# Editing a minibinder against MraZ

The binder covers a mixed surface on MraZ, a transcriptional regulator from Chloroflexota. A nonpolar patch of methionine and leucines lies beside a helical stretch rich in serine, glutamine and glutamate, with strand and loop residues completing the site.

Target sequence: MQSKKECRMFSGQYNTTLNSTNQLTPPQRFGDLLAQGGVVTQGFDRNLMVLTSQAFQELTSRVMSMNLTNPLARMLLRMLLGNANEVALDQTGQLTIPKKLCRIANLQSPTVMVGMGDFFEIWSAEAWSEQETKLTDSEADPSRYSSLNLVMR

Starting binder sequence: SREELRRVRRIIFRLTFRAFHLFVRLGGGDSPDARALARAYARAVAIRRRVLRALESGSSPDSDELLREALEFAREFERVLREVERRHQ

The two are predicted to dock like this:
Amino acid sequence: MQSKKECRMFSGQYNTTLNSTNQLTPPQRFGDLLAQGGVVTQGFDRNLMVLTSQAFQELTSRVMSMNLTNPLARMLLRMLLGNANEVALDQTGQLTIPKKLCRIANLQSPTVMVGMGDFFEIWSAEAWSEQETKLTDSEADPSRYSSLNLVMR
Amino acid sequence: SREELRRVRRIIFRLTFRAFHLFVRLGGGDSPDARALARAYARAVAIRRRVLRALESGSSPDSDELLREALEFAREFERVLREVERRHQ
Repeated sequence: MQSKKECRMFSGQYNTTLNSTNQLTPPQRFGDLLAQGGVVTQGFDRNLMVLTSQAFQELTSRVMSMNLTNPLARMLLRMLLGNANEVALDQTGQLTIPKKLCRIANLQSPTVMVGMGDFFEIWSAEAWSEQETKLTDSEADPSRYSSLNLVMR
Repeated sequence: SREELRRVRRIIFRLTFRAFHLFVRLGGGDSPDARALARAYARAVAIRRRVLRALESGSSPDSDELLREALEFAREFERVLREVERRHQ
């Protein structure tokens, strides 16, 4: 039995299909998290990033408090703003992805949705397969993570 | 009045989107206008969070008061935006 107060994170990996009108059907949990609106924008890896509208505004509020003489902060703002579009589930539970963003991420059927905590990513299946190959090889070598100083407490 | 709460959340969201674009256009520095936009943006985020909680909990006894507060804020926020936009055309 599924709890109504289940985790408020986007998690898991889901194969999806982009239809001919650029619509995707997210898993129910992702859809539930987007019930009050979302934003889709360009991701960091030739993919897309989808956040709740609240999470997007909290993120951009934090960026607005940064010192924007820092060129990395300005680049982050341009990426977040340049292609950001409101997105919402329609009555059939589908998201419509703007055509420009589909081109940026080279989205074709099939696609993959990947939960990342406060957001999820949308990848072409081809691009995700390449990424998965890298992850499998890297997970066999724990030394690559030593620079991140990960601490289990 | 749930529909009205949803509508005012969308109105405020679009105002925050305008504020964000304007803030970036100003260079995001310490100018009085940039600081005013950042303050208004943070208030908008807080108000939208409160409206979100009211929507998620269903009917709330103070929803009408919250709606009035949110509408009043939206008018104030739009006034701030228009003034800054006018100064930086």

The 89-residue binder meets this surface with two helices. Helix 1 runs from target Q36 to the nonpolar patch of M64, L68, L77 and L81, while helix 2 mainly faces the target stretch from S53 to M64.

All structures here are predicted, and every outcome comes from scoring their interfaces, not from measurement. Each design makes one edit to the parent sequence, meaning the best binder so far.

## 1. V24L

Q: Binder V24, on helix 1, rests against target L77 and L81. What happens with the longer side chain of V24L?

A: The design scores about level with the parent sequence, so V24 stays. The leucine lies against target R78 instead, apparently exchanging one contact surface for another without gain.

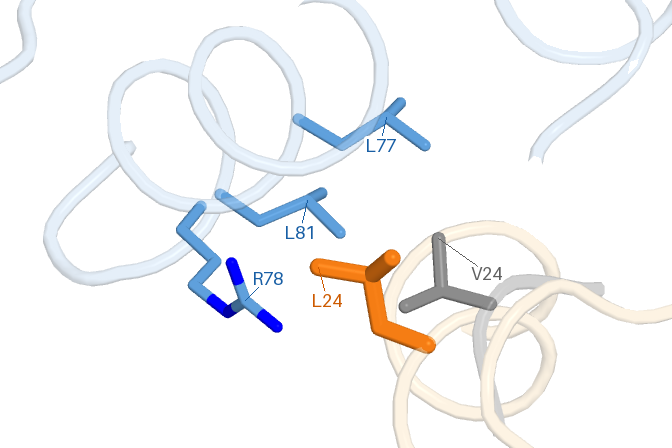
V24L near target L77, R78 and L81, with the old side chain gray, the new one orange and target residues blue. Throughout, dashed lines are the polar contacts of just the one model drawn; the description keeps to bonds found in a majority of the models.

## 2. R49E

Q: On helix 2, binder R49 forms a salt bridge with target E58. How does the charge reversal R49E fare?

A: Predicted affinity is about the same, and R49 is retained. The glutamate cannot be placed reliably, but the result suggests that this salt bridge is not essential.

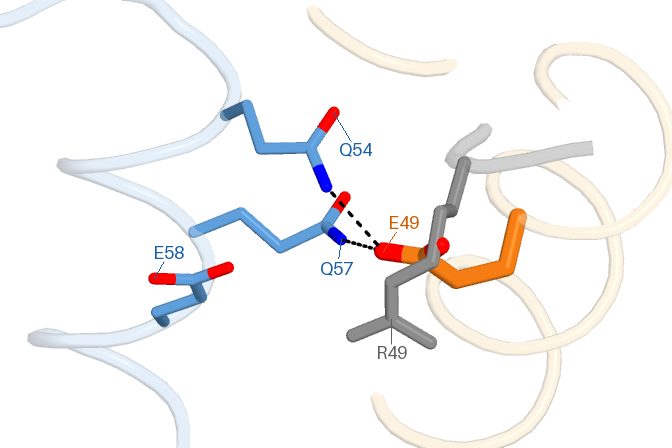
R49E beside target Q54, Q57 and E58.

## 3. L52V

Q: Binder L52, on helix 2, contacts target Q36 and Q54. What follows from shortening it with L52V?

A: The design is neither superior nor inferior by the score, and L52 stays. The valine's position is uncertain, though the full reach of leucine seems unnecessary.

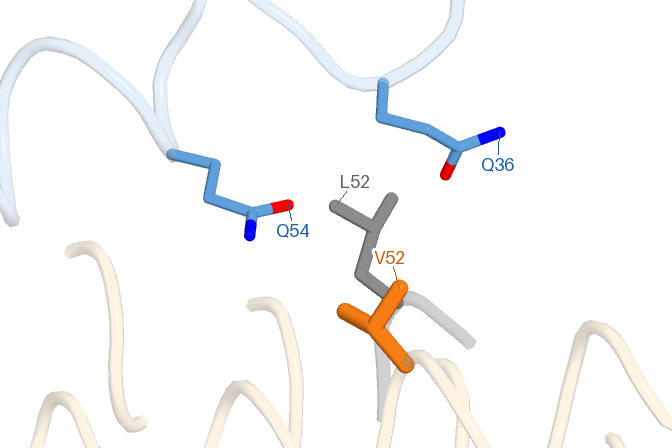
L52V with target Q36 and Q54.

## 4. R9Y

Q: Binder R9, on helix 1, hydrogen-bonds to target Q54 and the backbone of target Q36. What does R9Y do?

A: It is predicted to stabilize the complex greatly, and this design becomes the parent sequence. Y9 keeps a hydrogen bond to Q54 and now lies against Q36. A likely reason is that the rigid ring offers a broad packing surface and gives up less freedom on binding than a flexible arginine.

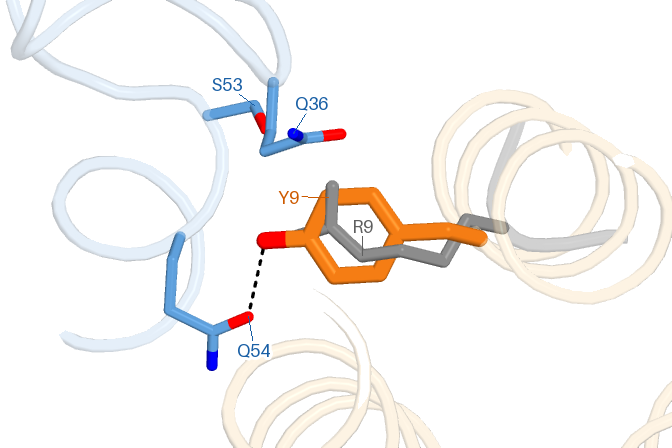
R9Y among target Q36, S53 and Q54.

## 5. Y41H

Q: Binder Y41, on helix 2, touches target Q57, T60, S61 and M64 and hydrogen-bonds to T60. How does Y41H compare?

A: Predicted affinity hardly moves, so Y41 remains. Histidine no longer packs against T60 but keeps the hydrogen bond and the other contacts. A smaller polar ring appears able to do much the same job.

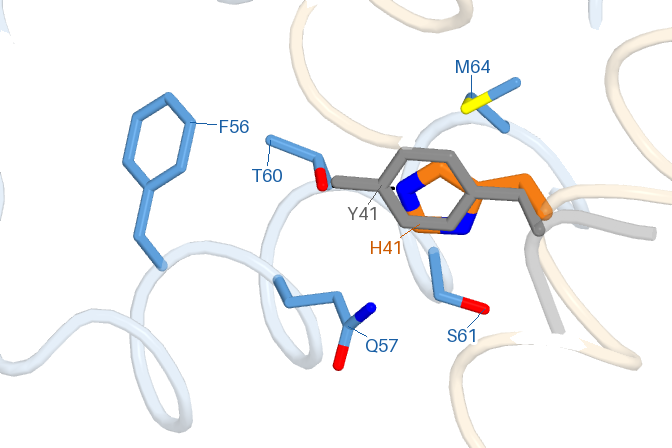
Y41H with target F56, Q57, T60, S61 and M64.

## 6. E56A

Q: Binder E56, on helix 2, makes a salt bridge with R8 in a target loop. What is the effect of E56A?

A: The design scores below the parent sequence and is dropped. Alanine makes no consistent target contact. Binder H21 and V24 also lose target L81, while binder F17 gains target N85. The charge pair may help hold the whole binder in position.

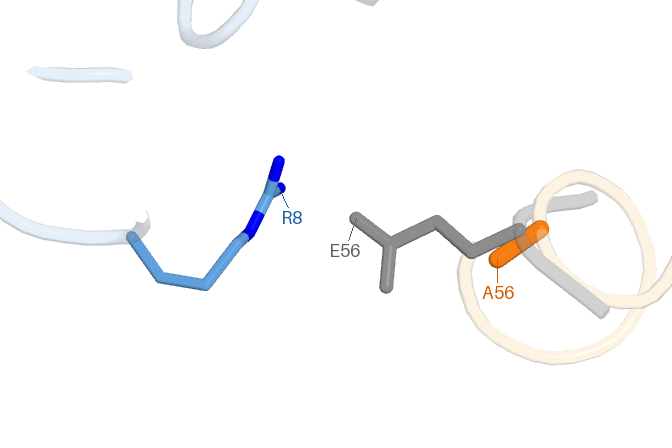
E56A and target R8.

## 7. R6N

Q: Binder R6, on helix 1, only grazes target Q36. What comes of R6N?

A: Predicted affinity is lower, so R6 is kept. Asparagine gains a hydrogen bond to Q36, so the contacts do not explain the result. Its weaker tendency to form a helix is one possible cause.

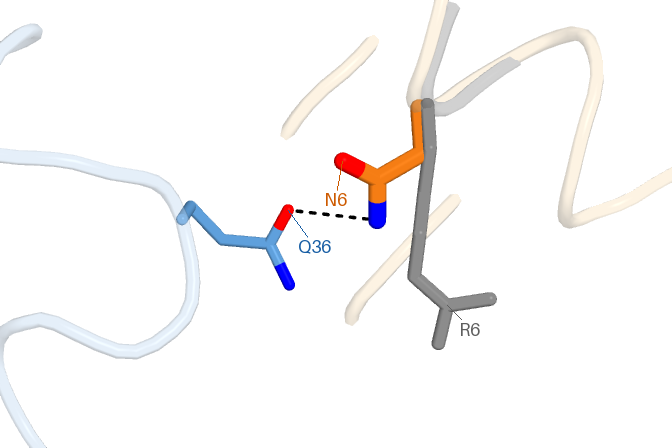
R6N next to target Q36.

## 8. F23L

Q: Binder F23, on helix 1, sits against target M64 in the nonpolar patch. How does F23L perform?

A: This edit is predicted to destabilize the complex severely, and F23 stays. Leucine still touches M64, but binder T16, H21 and V24 lose their packing against target Q57, L81 and L77, respectively. The larger aromatic ring probably helps seat helix 1 in a way that a nonpolar side chain alone does not ensure.

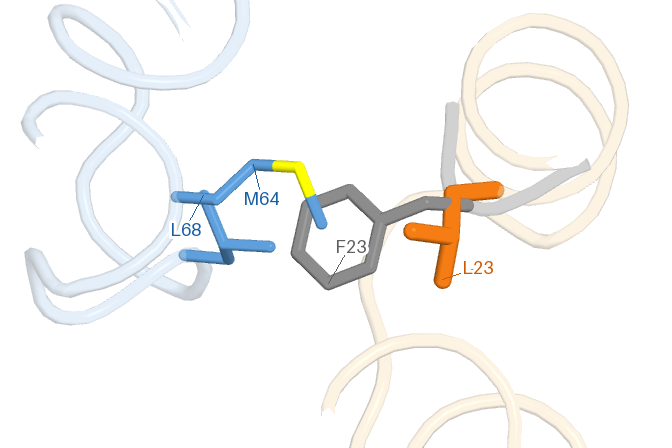
F23L with target M64 and L68.

## 9. R48M

Q: Binder R48, on helix 2, lies along target Q57 and hydrogen-bonds to both it and target S53. Where does R48M rank?

A: It scores far below the parent sequence and is discarded. The prediction leaves the methionine's placement unresolved. Its side chain is a poor hydrogen-bond partner, so it may leave these polar target groups unsatisfied.

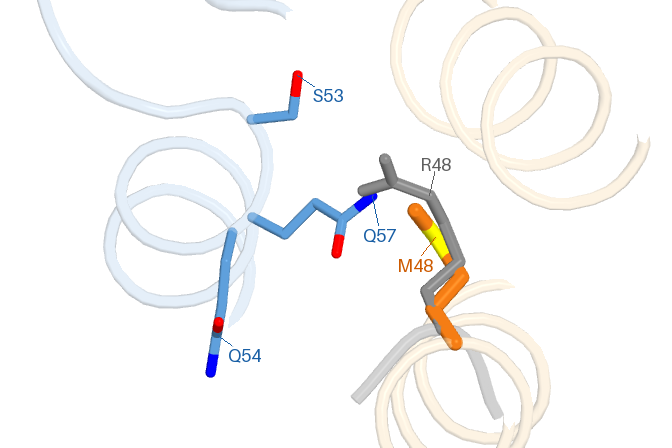
R48M near target S53, Q54 and Q57.

## 10. H21R

Q: Binder H21, on helix 1, leans on target L81. What changes with H21R?

A: By the score, the two designs are comparable, and H21 is retained. Arginine also contacts L81, plausibly using the nonpolar stem of its side chain in place of the ring.

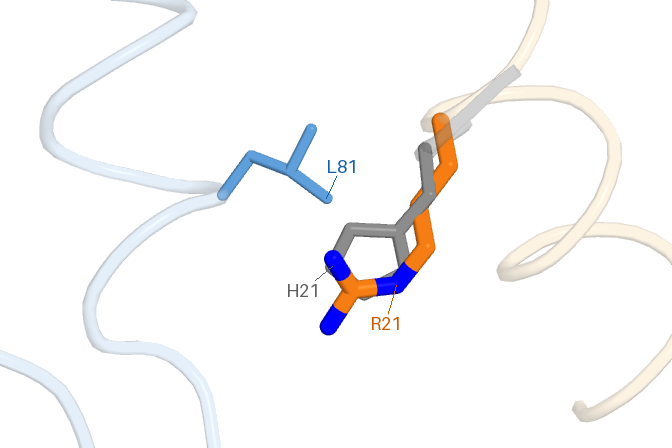
H21R beside target L81.

## 11. V45Y

Q: Binder V45, on helix 2, fits against target Q57 and E58. How does the interface respond to V45Y?

A: The design is inferior by the score, so V45 stays. Tyrosine keeps those contacts, adds packing and a backbone hydrogen bond with target Q54, and hydrogen-bonds to E58. However, binder R48 loses its packing against Q57, and binder R49 its salt bridge to E58. The large ring seems to crowd its neighbors at a cost that outweighs its own contacts.

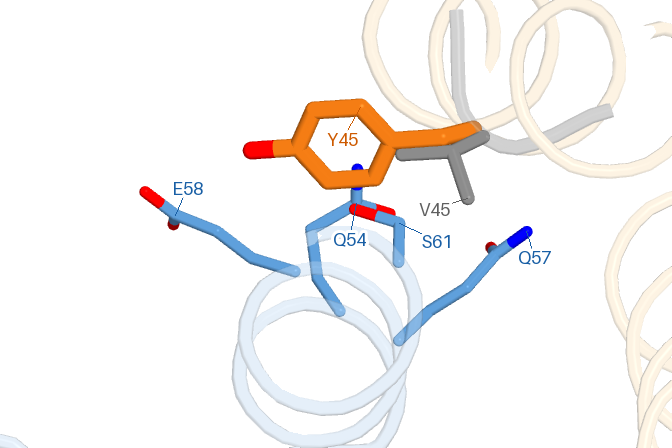
V45Y among target Q54, Q57, E58 and S61.

## 12. H21Y

Q: The ring of binder H21 contacts target L81. What results from H21Y?

A: Predicted affinity is lower, and the edit is not carried forward. Tyrosine touches L81 and hydrogen-bonds to its backbone. Binder F20 gains target V63, but binder V24 loses L81. Unlike a flexible arginine, the bulky, rigid tyrosine may shift helix 1 on the patch.

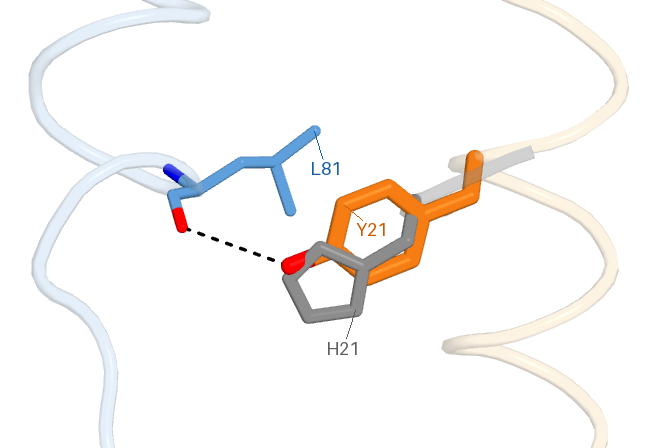
H21Y with target L81.

## 13. Y41F

Q: Binder Y41 hydrogen-bonds to target T60 while covering target Q57, T60, S61 and M64. What happens when Y41F removes its hydroxyl?

A: The edit is predicted to destabilize the complex, so Y41 remains. Phenylalanine preserves the packing but loses the hydrogen bond. Since histidine kept that bond and was tolerated, the polar link to T60 probably matters.

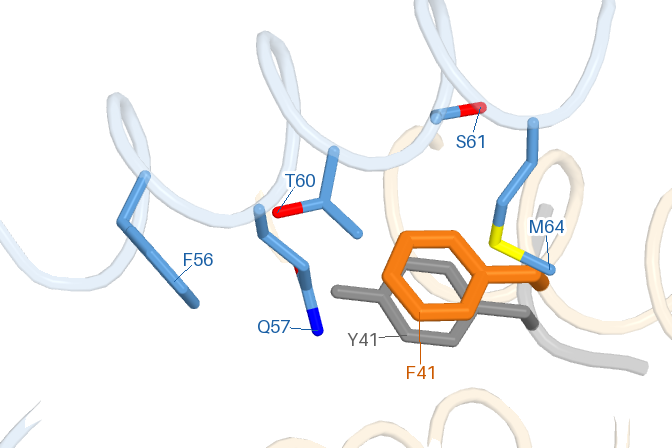
Y41F near target F56, Q57, T60, S61 and M64.

## 14. R49L

Q: Binder R49 pairs with the opposite charge of target E58. How does R49L compare?

A: This design scores below the parent sequence, and R49 stays. Leucine merely brushes target Q54, and binder Y41 loses its packing against target T60. Because R49E was tolerated, the likelier problem is a nonpolar side chain in polar surroundings, more than the missing salt bridge.

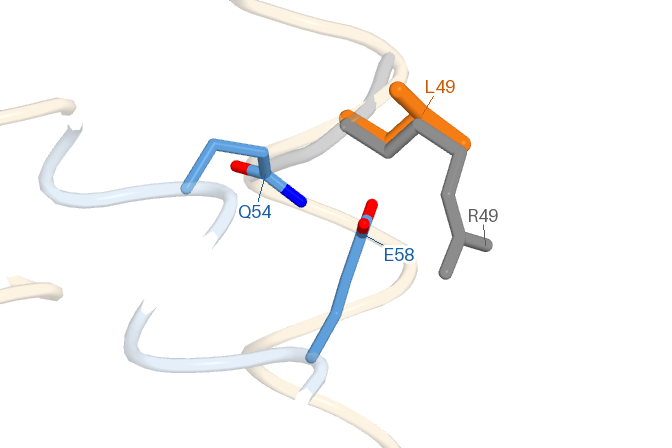
R49L with target Q54 and E58.

## 15. R48S

Q: Binder R48 hydrogen-bonds to target S53 and Q57 and rests against the latter. What is the effect of R48S?

A: The design is superior by the score and becomes the parent sequence, carrying both R9Y and R48S. Serine keeps only the hydrogen bond to Q57, and binder Y41 stops packing against that residue. Taken with R48M, this suggests that Q57 needs a polar partner here, which serine supplies with less bulk and flexibility than arginine.

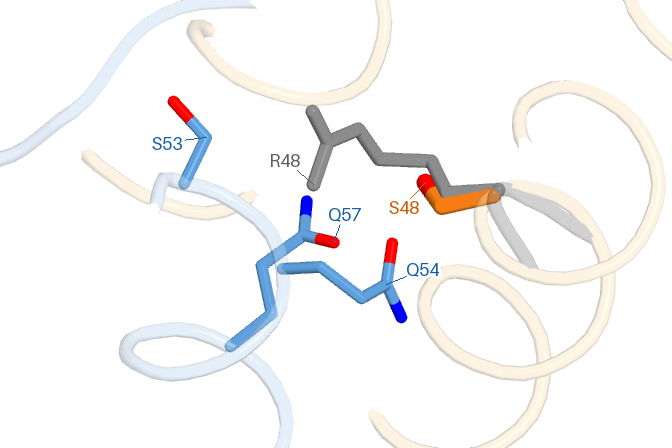
R48S beside target S53, Q54 and Q57.

## 16. A38S

Q: Binder A38, on helix 2, makes glancing contact with target M64. What does A38S do?

A: Predicted affinity is lower, so A38 is kept. Serine's contact with M64 is similarly faint, and binder V45 loses target E58. The local contacts explain little, though serine favors helices less than alanine and brings a polar group near methionine.

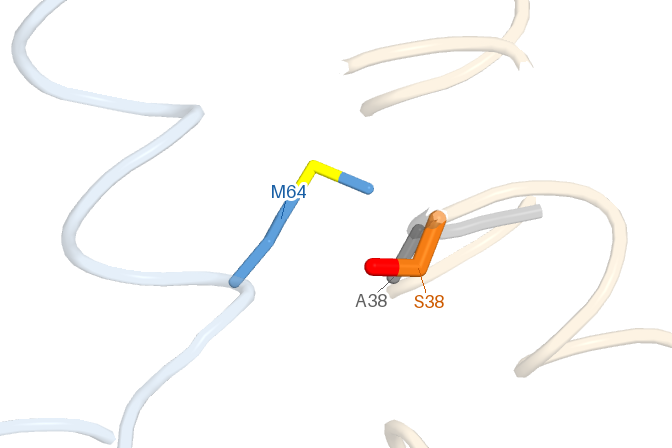
A38S and target M64.

## 17. T16S

Q: Binder T16, on helix 1, hydrogen-bonds to target Q57. What follows when T16S removes its methyl group?

A: The design scores on a par with the parent sequence, and T16 stays. Serine keeps the bond and also packs against Q57. Elsewhere, binder Y9 loses its hydrogen bond to target Q54, and binder F23 its contact with target L68. The hydroxyl common to threonine and serine appears sufficient here.

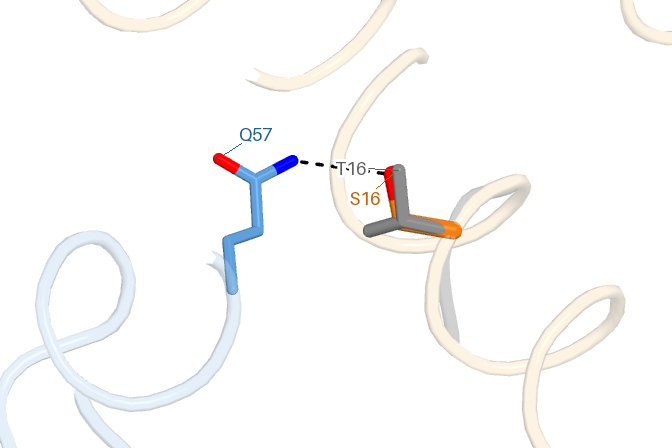
T16S next to target Q57.

## 18. F23P

Q: In this parent sequence, binder F23 covers target M64 and L68. How does F23P fare?

A: It is inferior by the score, so F23 is retained. Proline has no lasting contact with the target, and binder V24 loses target L81. The missing aromatic ring is a likely cause, and proline may also distort helix 1 because it cannot donate a backbone hydrogen bond.

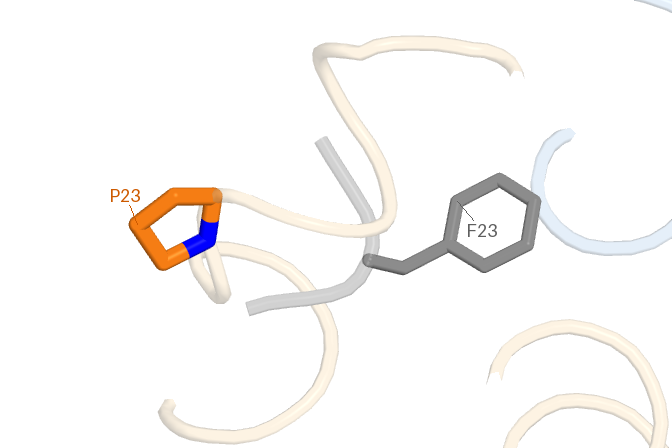
F23P with the old binder overlaid on the new pose and no target residue near enough to draw.

## What the predictions favor

The best binder is design 15, which combines R9Y and R48S. It scores far above the starting sequence, and its interface is predicted with confidence.

Final binder sequence: SREELRRVYRIIFRLTFRAFHLFVRLGGGDSPDARALARAYARAVAISRRVLRALESGSSPDSDELLREALEFAREFERVLREVERRHQ

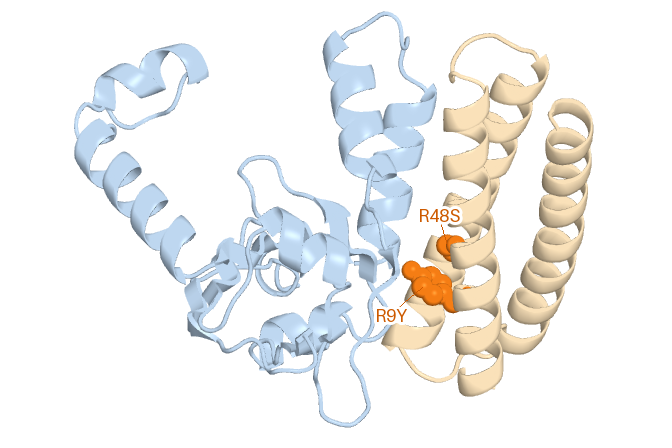
The whole final complex, with the target pale blue, the binder pale orange and the R9Y and R48S side chains as orange spheres.

On helix 1, the predictions favor a largely aromatic face. Binder F13 and F17 meet target V39 and its surroundings, F20 spans target F56, T60, M64, L77, L80 and L81, and R14 pairs with target E86. These binder positions were never edited, so their importance is inferred from contacts alone. The edits support tyrosine at binder position 9, against target Q36 and Q54, and phenylalanine at 23, against target M64.

Along the target's polar stretch, the predictions favor well-fitted hydrogen-bond partners. These are a small hydroxyl-bearing side chain at binder positions 16 and 48 for target Q57, and a polar ring at binder position 41 for target T60. They also favor keeping binder E56 opposite target R8, whereas binder position 49 accepts either charge.

Changes to avoid in the binder, by these predictions, are nonpolar replacements at 41, 48, 49 and 56, loss of the aromatic ring at 23, tyrosine at 21 or 45, and the weaker helix formers tried at 6 and 38. An added contact is best judged together with what it does to the rest of the interface.